The target is a type II toxin-antitoxin system toxin of the RelE/ParE family, from Chitinophagaceae. The site spans its N-terminal strand and the helical surface that follows.

Target sequence: MTYIIVYVTTAEKELSKLPENEFIKIQNAINSLSENPFPPGHIKLEGAKEKLYRIRKGNYRIIYSVQKNIITITILKIGHRKDVYRP

Starting antibody Fv: VH: QVQLVQSGAEVKKPGASVKVSCKASGYNFDNFVISWVRQAPGQGIEWMGWIFPIIDKINYAQKVQGRVTMTTDRSTSTAYMDLRSLRSDDTAVYYCARLGPPQVRIPDPTASKDVWGQGTTVTVSS VL: DVVMTQSPLSLPVTLGQPASISCRSSQSFPPLFARLRLNWFQQRPGQSPRRLIYKASNRASGVPDRFSGSGSGTDFTLKISRVEAEDVGFYYCMQDIFGTFTFGGGTKVEIK

Structure prediction before any mutation:
Amino acid sequence: MTYIIVYVTTAEKELSKLPENEFIKIQNAINSLSENPFPPGHIKLEGAKEKLYRIRKGNYRIIYSVQKNIITITILKIGHRKDVYRP
Amino acid sequence: QVQLVQSGAEVKKPGASVKVSCKASGYNFDNFVISWVRQAPGQGIEWMGWIFPIIDKINYAQKVQGRVTMTTDRSTSTAYMDLRSLRSDDTAVYYCARLGPPQVRIPDPTASKDVWGQGTTVTVSS
Amino acid sequence: DVVMTQSPLSLPVTLGQPASISCRSSQSFPPLFARLRLNWFQQRPGQSPRRLIYKASNRASGVPDRFSGSGSGTDFTLKISRVEAEDVGFYYCMQDIFGTFTFGGGTKVEIK
């Protein structure tokens, strides 16, 4: 089953600012979520009202939500692990 | 098989409103973005906005923000574009289109093909 | 504001000869990011537009292989290897970035 990948505008802007070599790695990691939204190394983020998940790729974190009933993954944030604004 | 059929031509006066319909058939309406564009006589294509029914998300072009409302009726697989406070420079052919490229947003690989409505001519003249 | 600039604006071509249309973006993005979001549309006289190319170089279903696209970053090209009479019309590049569709101004292809 293949999930639709949707980016919120802020996440797409974050994606657009990556160095090309990191963009390729992050884009591939995101694409792989469409086939398996819960890959090895995913974690569920506690304390959010909606169910949020995170994967890591290199120095980056990708935060997303999964809505199984509509087969949709929403990419909410792509950030460097040293992002002091998002503890 | 996959079709978008638009409502007929409209003639309006400045200050009026127009509502163009776009009835979809032959595919799962909820899973695809419906985009609206227009083309003034002798001019290029201008994007007006899109609506994505499955996530209830809408994005309008800045130029028409505040004058346009895009809606859907999922029970009839119909999209609507309502443009208010019409001006003579709103005279154009208006198109709806289903977004079909494999931009990882579309799970059905047979849906990589665009579908365009036939166009609706809106003439605004005093 | 991203602007997509096409050249030439008018392109008269002899039947059977090649045609080339360029499209330039005013804003720089990572080359693959931009490439994945670049499209070409054809509009024949009196018809609705149709997509020819997506992801800069992929032909849409039913598009003849005489159409090809290339480019990345800010510069993109549509080529027709051998122009046929049915290729007359307008050609538009378009980029889908940040939920906004930006069309180029168009290129008129005509036979002569």

Numbering is sequential along each chain. Binder residues are marked VH or VL; unmarked residues are the target's. All structures and outcomes here come from computer prediction, not from an assay.

Initially, VL CDR-L1 and CDR-L3 cover the region around E12, S16, E20 and F23, with a salt bridge from VL R37 to E12, while VH I54 rests against I70. Each variant is made from, and compared with, the incumbent: the best design so far.

## Variant 1: VH 113

VH K113->R is predicted to be harmless. This CDR-H3 position makes no stable target contact with either side chain, and the positive charge is conserved. The starting design remains the incumbent.

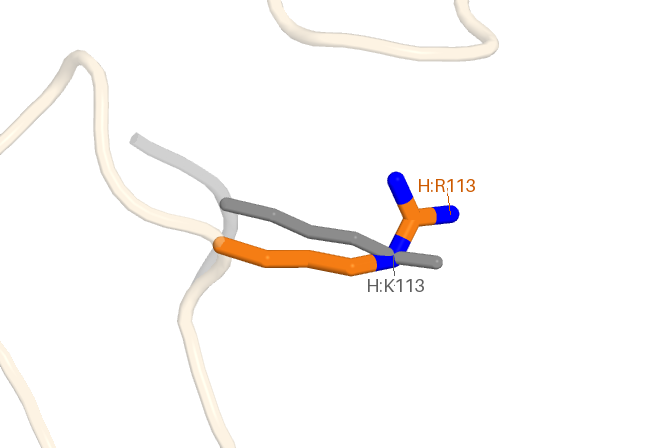
VH K113->R, with the old side chain gray and the new one orange; target residues, blue in these close-ups, are too distant to appear. Here and below, any dashes link polar atoms that lie close in one sampled model; some don't hold up in repeat predictions, and the text doesn't count them.

## Variant 2: VH 28

VH N28->T is expected to make no real difference. One small polar residue replaces another in CDR-H1, and neither engages the target. It is not adopted.

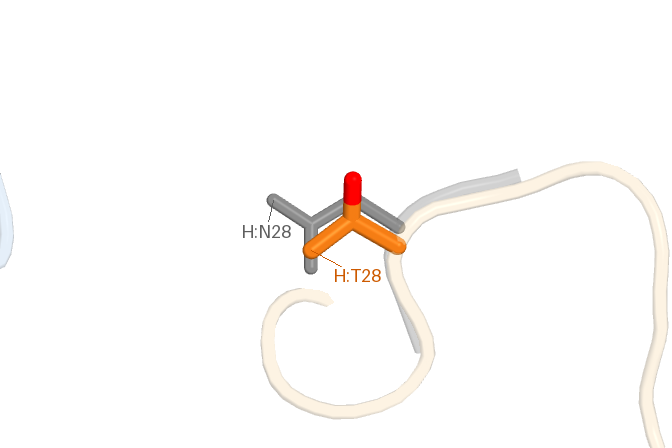
VH N28->T, with no target residue near enough to draw.

## Variant 3: VH 104

For VH V104->F, the prediction is neutral. In CDR-H3, valine grazes I4 and I5 on the target strand, while phenylalanine grazes V6. The larger ring apparently trades one marginal contact for another, and valine stays.

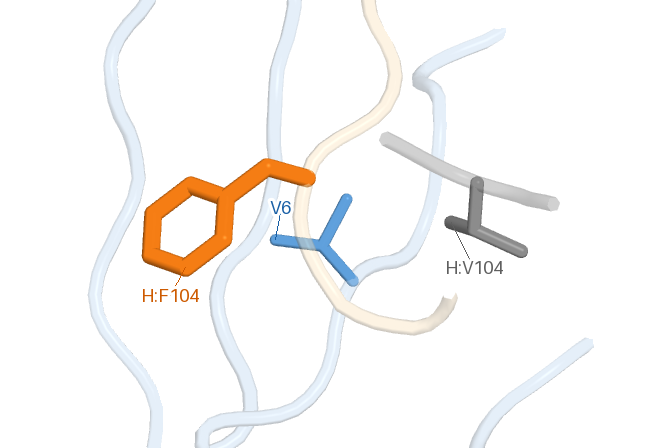
VH V104->F beside V6, with the old binder overlaid on the new pose.

## Variant 4: VL 33

VL F33->P is predicted to be very harmful. The CDR-L1 phenylalanine lies against E12, L15, S16 and F23; with proline, the binder cannot be reliably placed. Proline both removes the aromatic ring and constrains the backbone, so either could be responsible. Phenylalanine is retained.

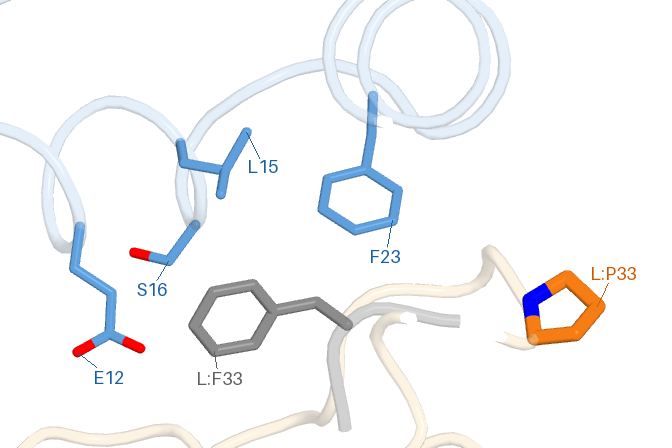
VL F33->P with E12, L15, S16 and F23, the variant overlaid on the earlier pose.

## Variant 5: VL 29

VL F29->H is expected to hurt, and is discarded. Phenylalanine in CDR-L1 leans on S16, whereas histidine holds no lasting contact. The smaller, more polar ring may cover this surface less well or support its own loop less firmly.

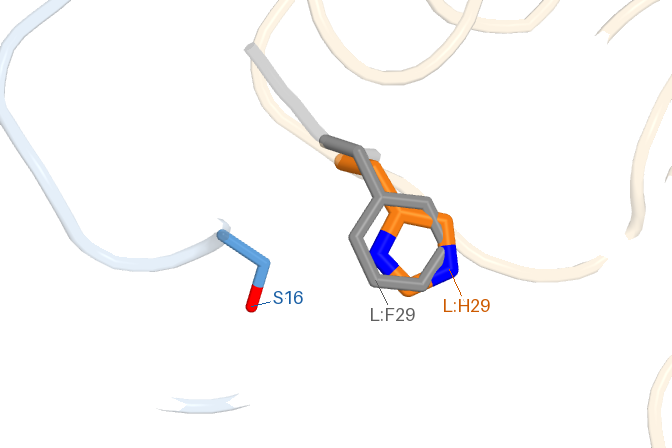
VL F29->H near S16.

## Variant 6: VL 33

VL F33->L is expected to hurt severely. The contacts with E12, L15, S16 and F23 again give way to an uncertain placement. Leucine is hydrophobic and lacks proline's backbone constraint, so the two substitutions together suggest that this patch needs the size and flat face of an aromatic ring. The incumbent stands.

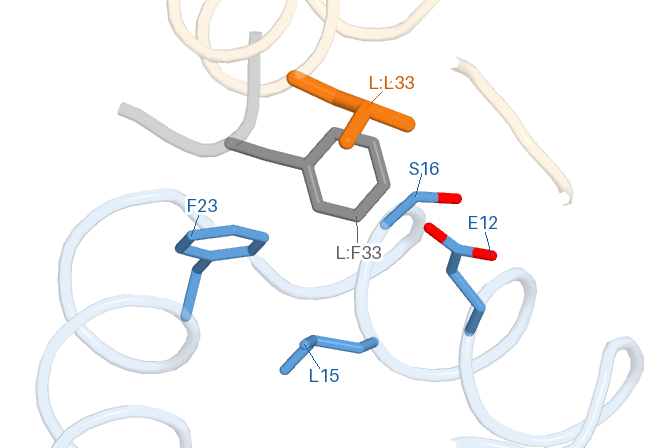
VL F33->L with E12, L15, S16 and F23.

## Variant 7: VH 28, 100 and 105

VH N28->T/G100->P/R105->Y is predicted to be helpful and becomes the incumbent. Positions 28 and 100 stay clear of the target. At CDR-H3 position 105, arginine only brushes I4 and I5, but tyrosine nestles against I5 and N31 and forms a backbone-to-backbone hydrogen bond with I5. VH Q103 also gains a hydrogen bond to E12.

A strand's edge can offer backbone groups for pairing, and tyrosine may hold the loop in position to use them. Proline might also stiffen the loop; this variant alone cannot divide the credit.

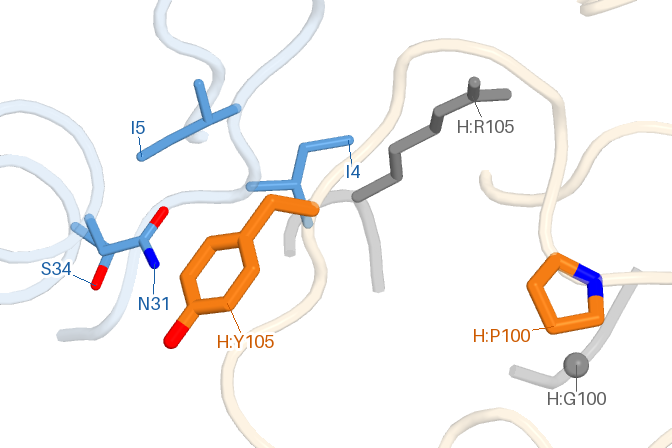
VH R105->Y/G100->P with I4, I5, N31 and S34.

## Variant 8: VH 54, VL 32 and 98

The combination VH I54->L/VL L32->F/VL F98->G is predicted to be harmful. VH L54 only skims I4, I70 and T72, where isoleucine sat against I70. VL F32 touches E20 and F23 but lacks leucine's I24 contact and backbone hydrogen bond to E20.

In CDR-L3, glycine gives up phenylalanine's packing with E12, K13 and S16 and its backbone hydrogen bond to E12, which it now hardly reaches. VH Q103 also loses its packing with Y7, and VL F33 with E12. Removing the ring is a plausible cause, but no substitution is isolated, and none is kept.

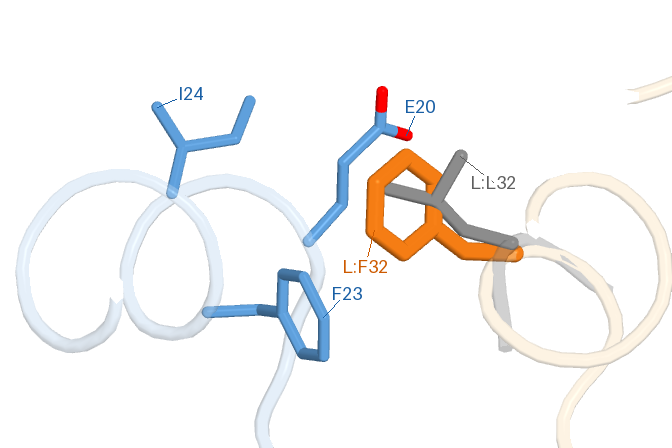
VL L32->F with E20, F23 and I24, the old binder overlaid on the new pose.

## Variant 9: VH 105, VL 31 and 98

VH Y105->V/VL P31->Y/VL F98->K is expected to hurt badly. In the incumbent, these positions meet I5 and N31, E20, and the E12/K13/S16 patch, respectively. The variant has no dependable pose. Two aromatic rings are lost along with a proline that may shape CDR-L1, and their effects cannot be separated. All three substitutions are dropped.

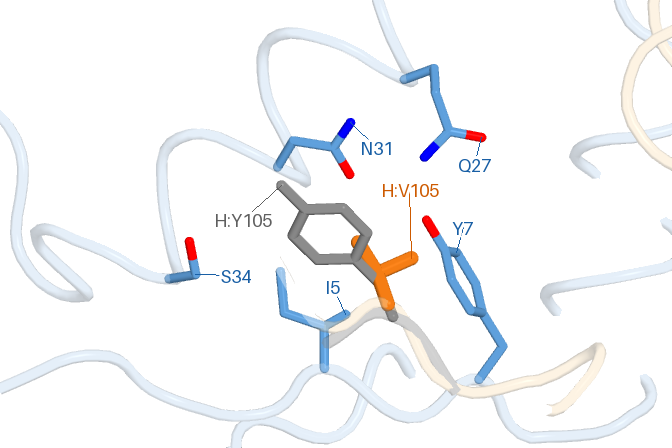
VH Y105->V with I5, Y7, Q27, N31 and S34.

## Variant 10: VH 105

Reverting with VH Y105->R is predicted to be strongly harmful. Arginine keeps neither the backbone pairing with I5 nor the packing against I5 and N31, and VH Q103 loses its hydrogen bond to E12.

Because VH T28 and P100 remain, this isolates tyrosine's importance in the incumbent. Its ring probably seats the loop in a way that flexible, charged arginine cannot, so even a backbone bond can depend on a side chain. Tyrosine stays.

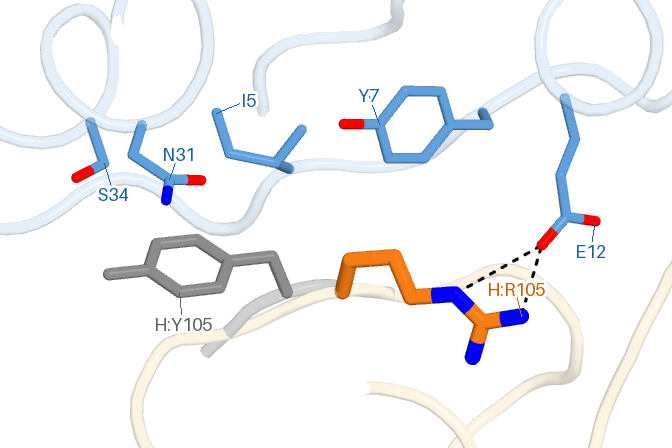
VH Y105->R with I5, Y7, E12, N31 and S34.

## Variant 11: VL 99

VL G99->Y is expected to hurt greatly. Glycine in CDR-L3 just skirts E12, while tyrosine lies against Y7 and hydrogen-bonds to its backbone. VH Q103 gains packing with E12, and VH Y105 with S34, but VH Q103 loses its hydrogen bond to T9.

The added contacts do not explain the outcome. The bulky ring may displace VH Q103, or the loop may need glycine's backbone freedom. Glycine is kept.

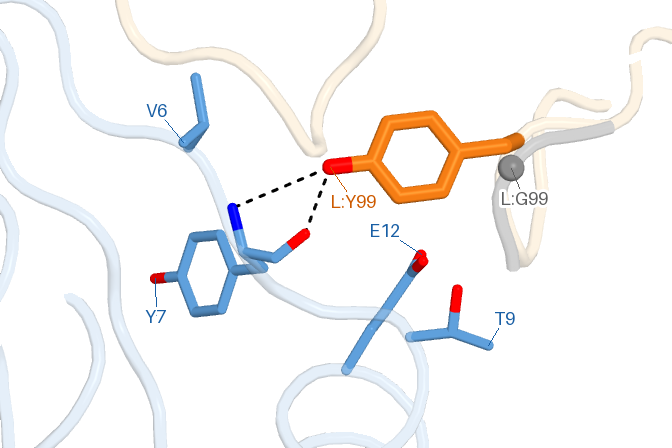
VL G99->Y with V6, Y7, T9 and E12.

## Variant 12: VH 102

VH P102->S is expected to help, giving a new incumbent. Proline has no persistent target contact, and serine only lightly touches Y7, which seems too little to explain the gain. Serine frees the backbone and adds a hydroxyl, possibly letting CDR-H3 settle more comfortably.

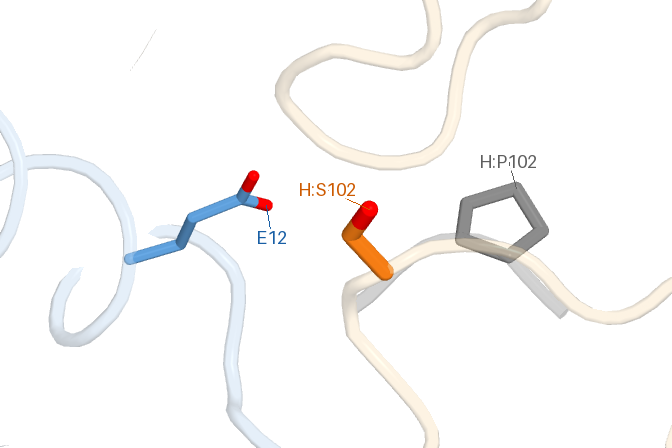
VH P102->S near E12, with the old binder overlaid on the new pose.

## Variant 13: VH 107, VL 37 and 98

VH P107->D/VL R37->Y/VL F98->M is predicted to be highly harmful and is set aside. In the incumbent, VH P107 rests on T2, Y3 and I4, VL R37 forms the E12 salt bridge, and VL F98 covers T9, E12, K13 and S16 while its backbone bonds to E12.

No reliable pose emerges for the variant. Introducing a charge at a packing contact, removing a salt bridge and losing a ring could each contribute.

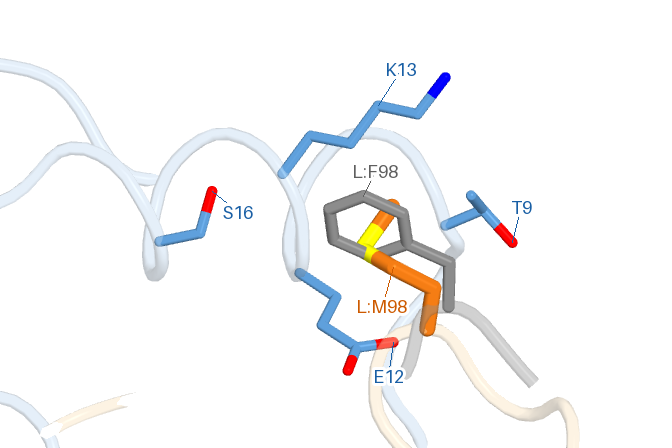
VL F98->M with T9, E12, K13 and S16, the variant overlaid on the earlier pose.

## Variant 14: VL 32

VL L32->D is predicted to be harmless. Aspartate preserves the backbone hydrogen bond to E20 and the contacts with F23 and I24, and also presses against E20 despite their like charges. Solvent exposure may soften that repulsion. With no gain, leucine remains.

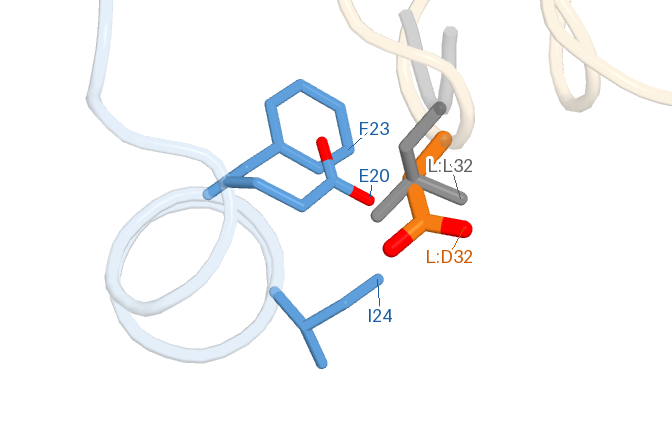
VL L32->D with E20, F23 and I24.

## Variant 15: VH 101

VH P101->V is predicted to be helpful and is carried forward. Neither residue makes a sustained target contact, but neighboring VH S102 now hydrogen-bonds to E12, and VH K57 in CDR-H2 meets V6. The benefit therefore looks indirect: replacing proline may let CDR-H3 present its polar groups better.

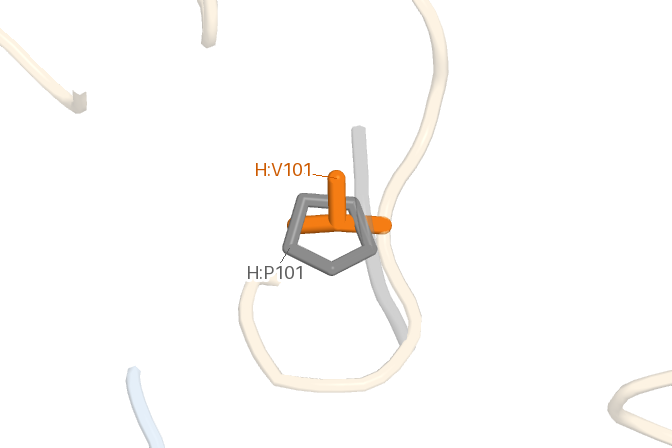
VH P101->V, with no target residue close enough to show.

## Variant 16: VH 31, VL 31 and 32

VH N31->Q/VL P31->E/VL L32->R is expected neither to help nor to hurt. VH Q31 keeps asparagine's contact with I4. VL E31 adds a backbone hydrogen bond to E20, which proline only grazed, but brings like charges together. VL R32 retains leucine's backbone bond to E20 and its contacts with E20, F23 and I24.

Opposing effects could cancel, although position 32 now appears to accept either charge. The incumbent is unchanged.

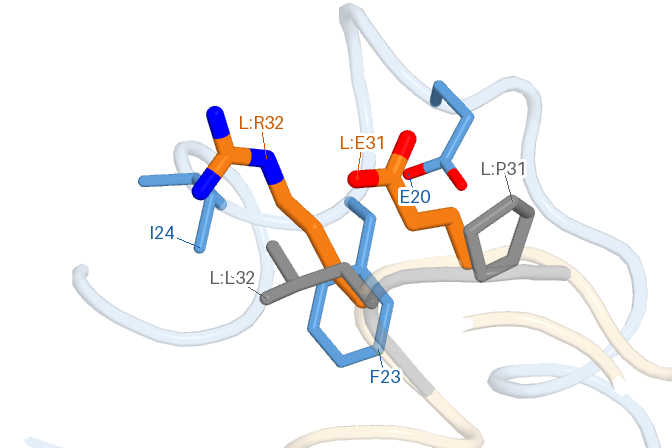
VL L32->R/P31->E with E20, F23 and I24.

## Variant 17: VH 55

VH I55->T is predicted to have little effect. Isoleucine in CDR-H2 lies against V6, whereas the smaller, polar threonine makes only glancing contact with I70 and T72. This particular hydrophobic contact seems dispensable, but the substitution offers no advantage and is not kept.

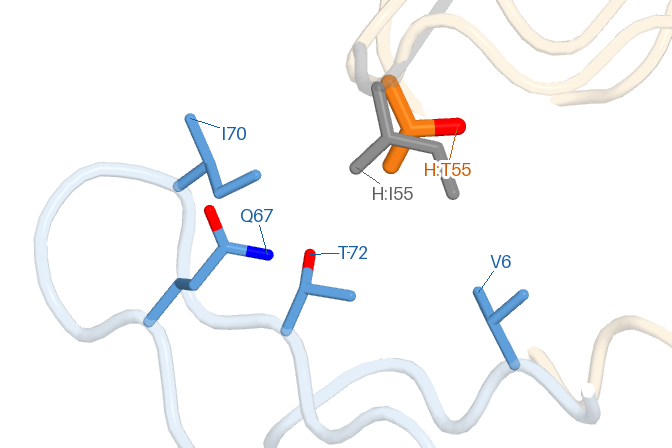
VH I55->T with V6, Q67, I70 and T72.

## Variant 18: VL 30

VL P30->N is predicted to be harmless. Proline's contact with S16 is replaced by a hydrogen bond to the L18 backbone, while VL L32 loses its backbone bond to E20. The exchange appears roughly even, and the incumbent holds.

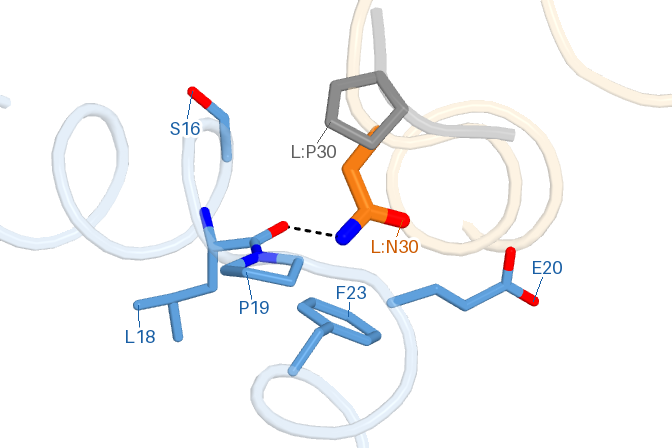
VL P30->N with S16, L18, P19, E20 and F23.

## What the predictions favor

The best design is variant 15, carrying VH N28->T/G100->P/P101->V/P102->S/R105->Y and the original VL. It is predicted to be far better than the start, with a confidently modelled interface.

Final sequence: VH: QVQLVQSGAEVKKPGASVKVSCKASGYTFDNFVISWVRQAPGQGIEWMGWIFPIIDKINYAQKVQGRVTMTTDRSTSTAYMDLRSLRSDDTAVYYCARLPVSQVYIPDPTASKDVWGQGTTVTVSS VL: DVVMTQSPLSLPVTLGQPASISCRSSQSFPPLFARLRLNWFQQRPGQSPRRLIYKASNRASGVPDRFSGSGSGTDFTLKISRVEAEDVGFYYCMQDIFGTFTFGGGTKVEIK

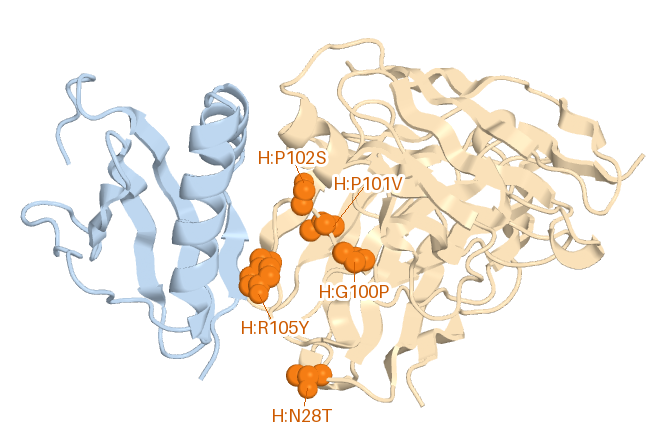
The final complex, with the target pale blue, the binder pale orange and side chains that differ from the start as orange spheres.

The predictions favor an aromatic anchor on each part of the site: VL F33 against E12, L15, S16 and F23, and VH Y105 against I5 and S34. Along the strand, VH Y105 and Q103 pair their backbones with I5 and Y7, while VH F52, V104 and P107 supply nonpolar cover around I4 and V6.

Around E12, the favored arrangement is polar: hydrogen bonds from VH S102 and Q103 and a salt bridge from VL R37. Valine and serine are preferred to proline at VH 101 and 102. VL F98, VL R37 and VH P107 look worth keeping, although they were changed only in combinations.

VL 30, VL 32 and VH 55 tolerate the polar residues tried. The predictions argue against losing either aromatic anchor, placing histidine at VL 29, or replacing VL G99 with a bulky ring, even when it makes new contacts.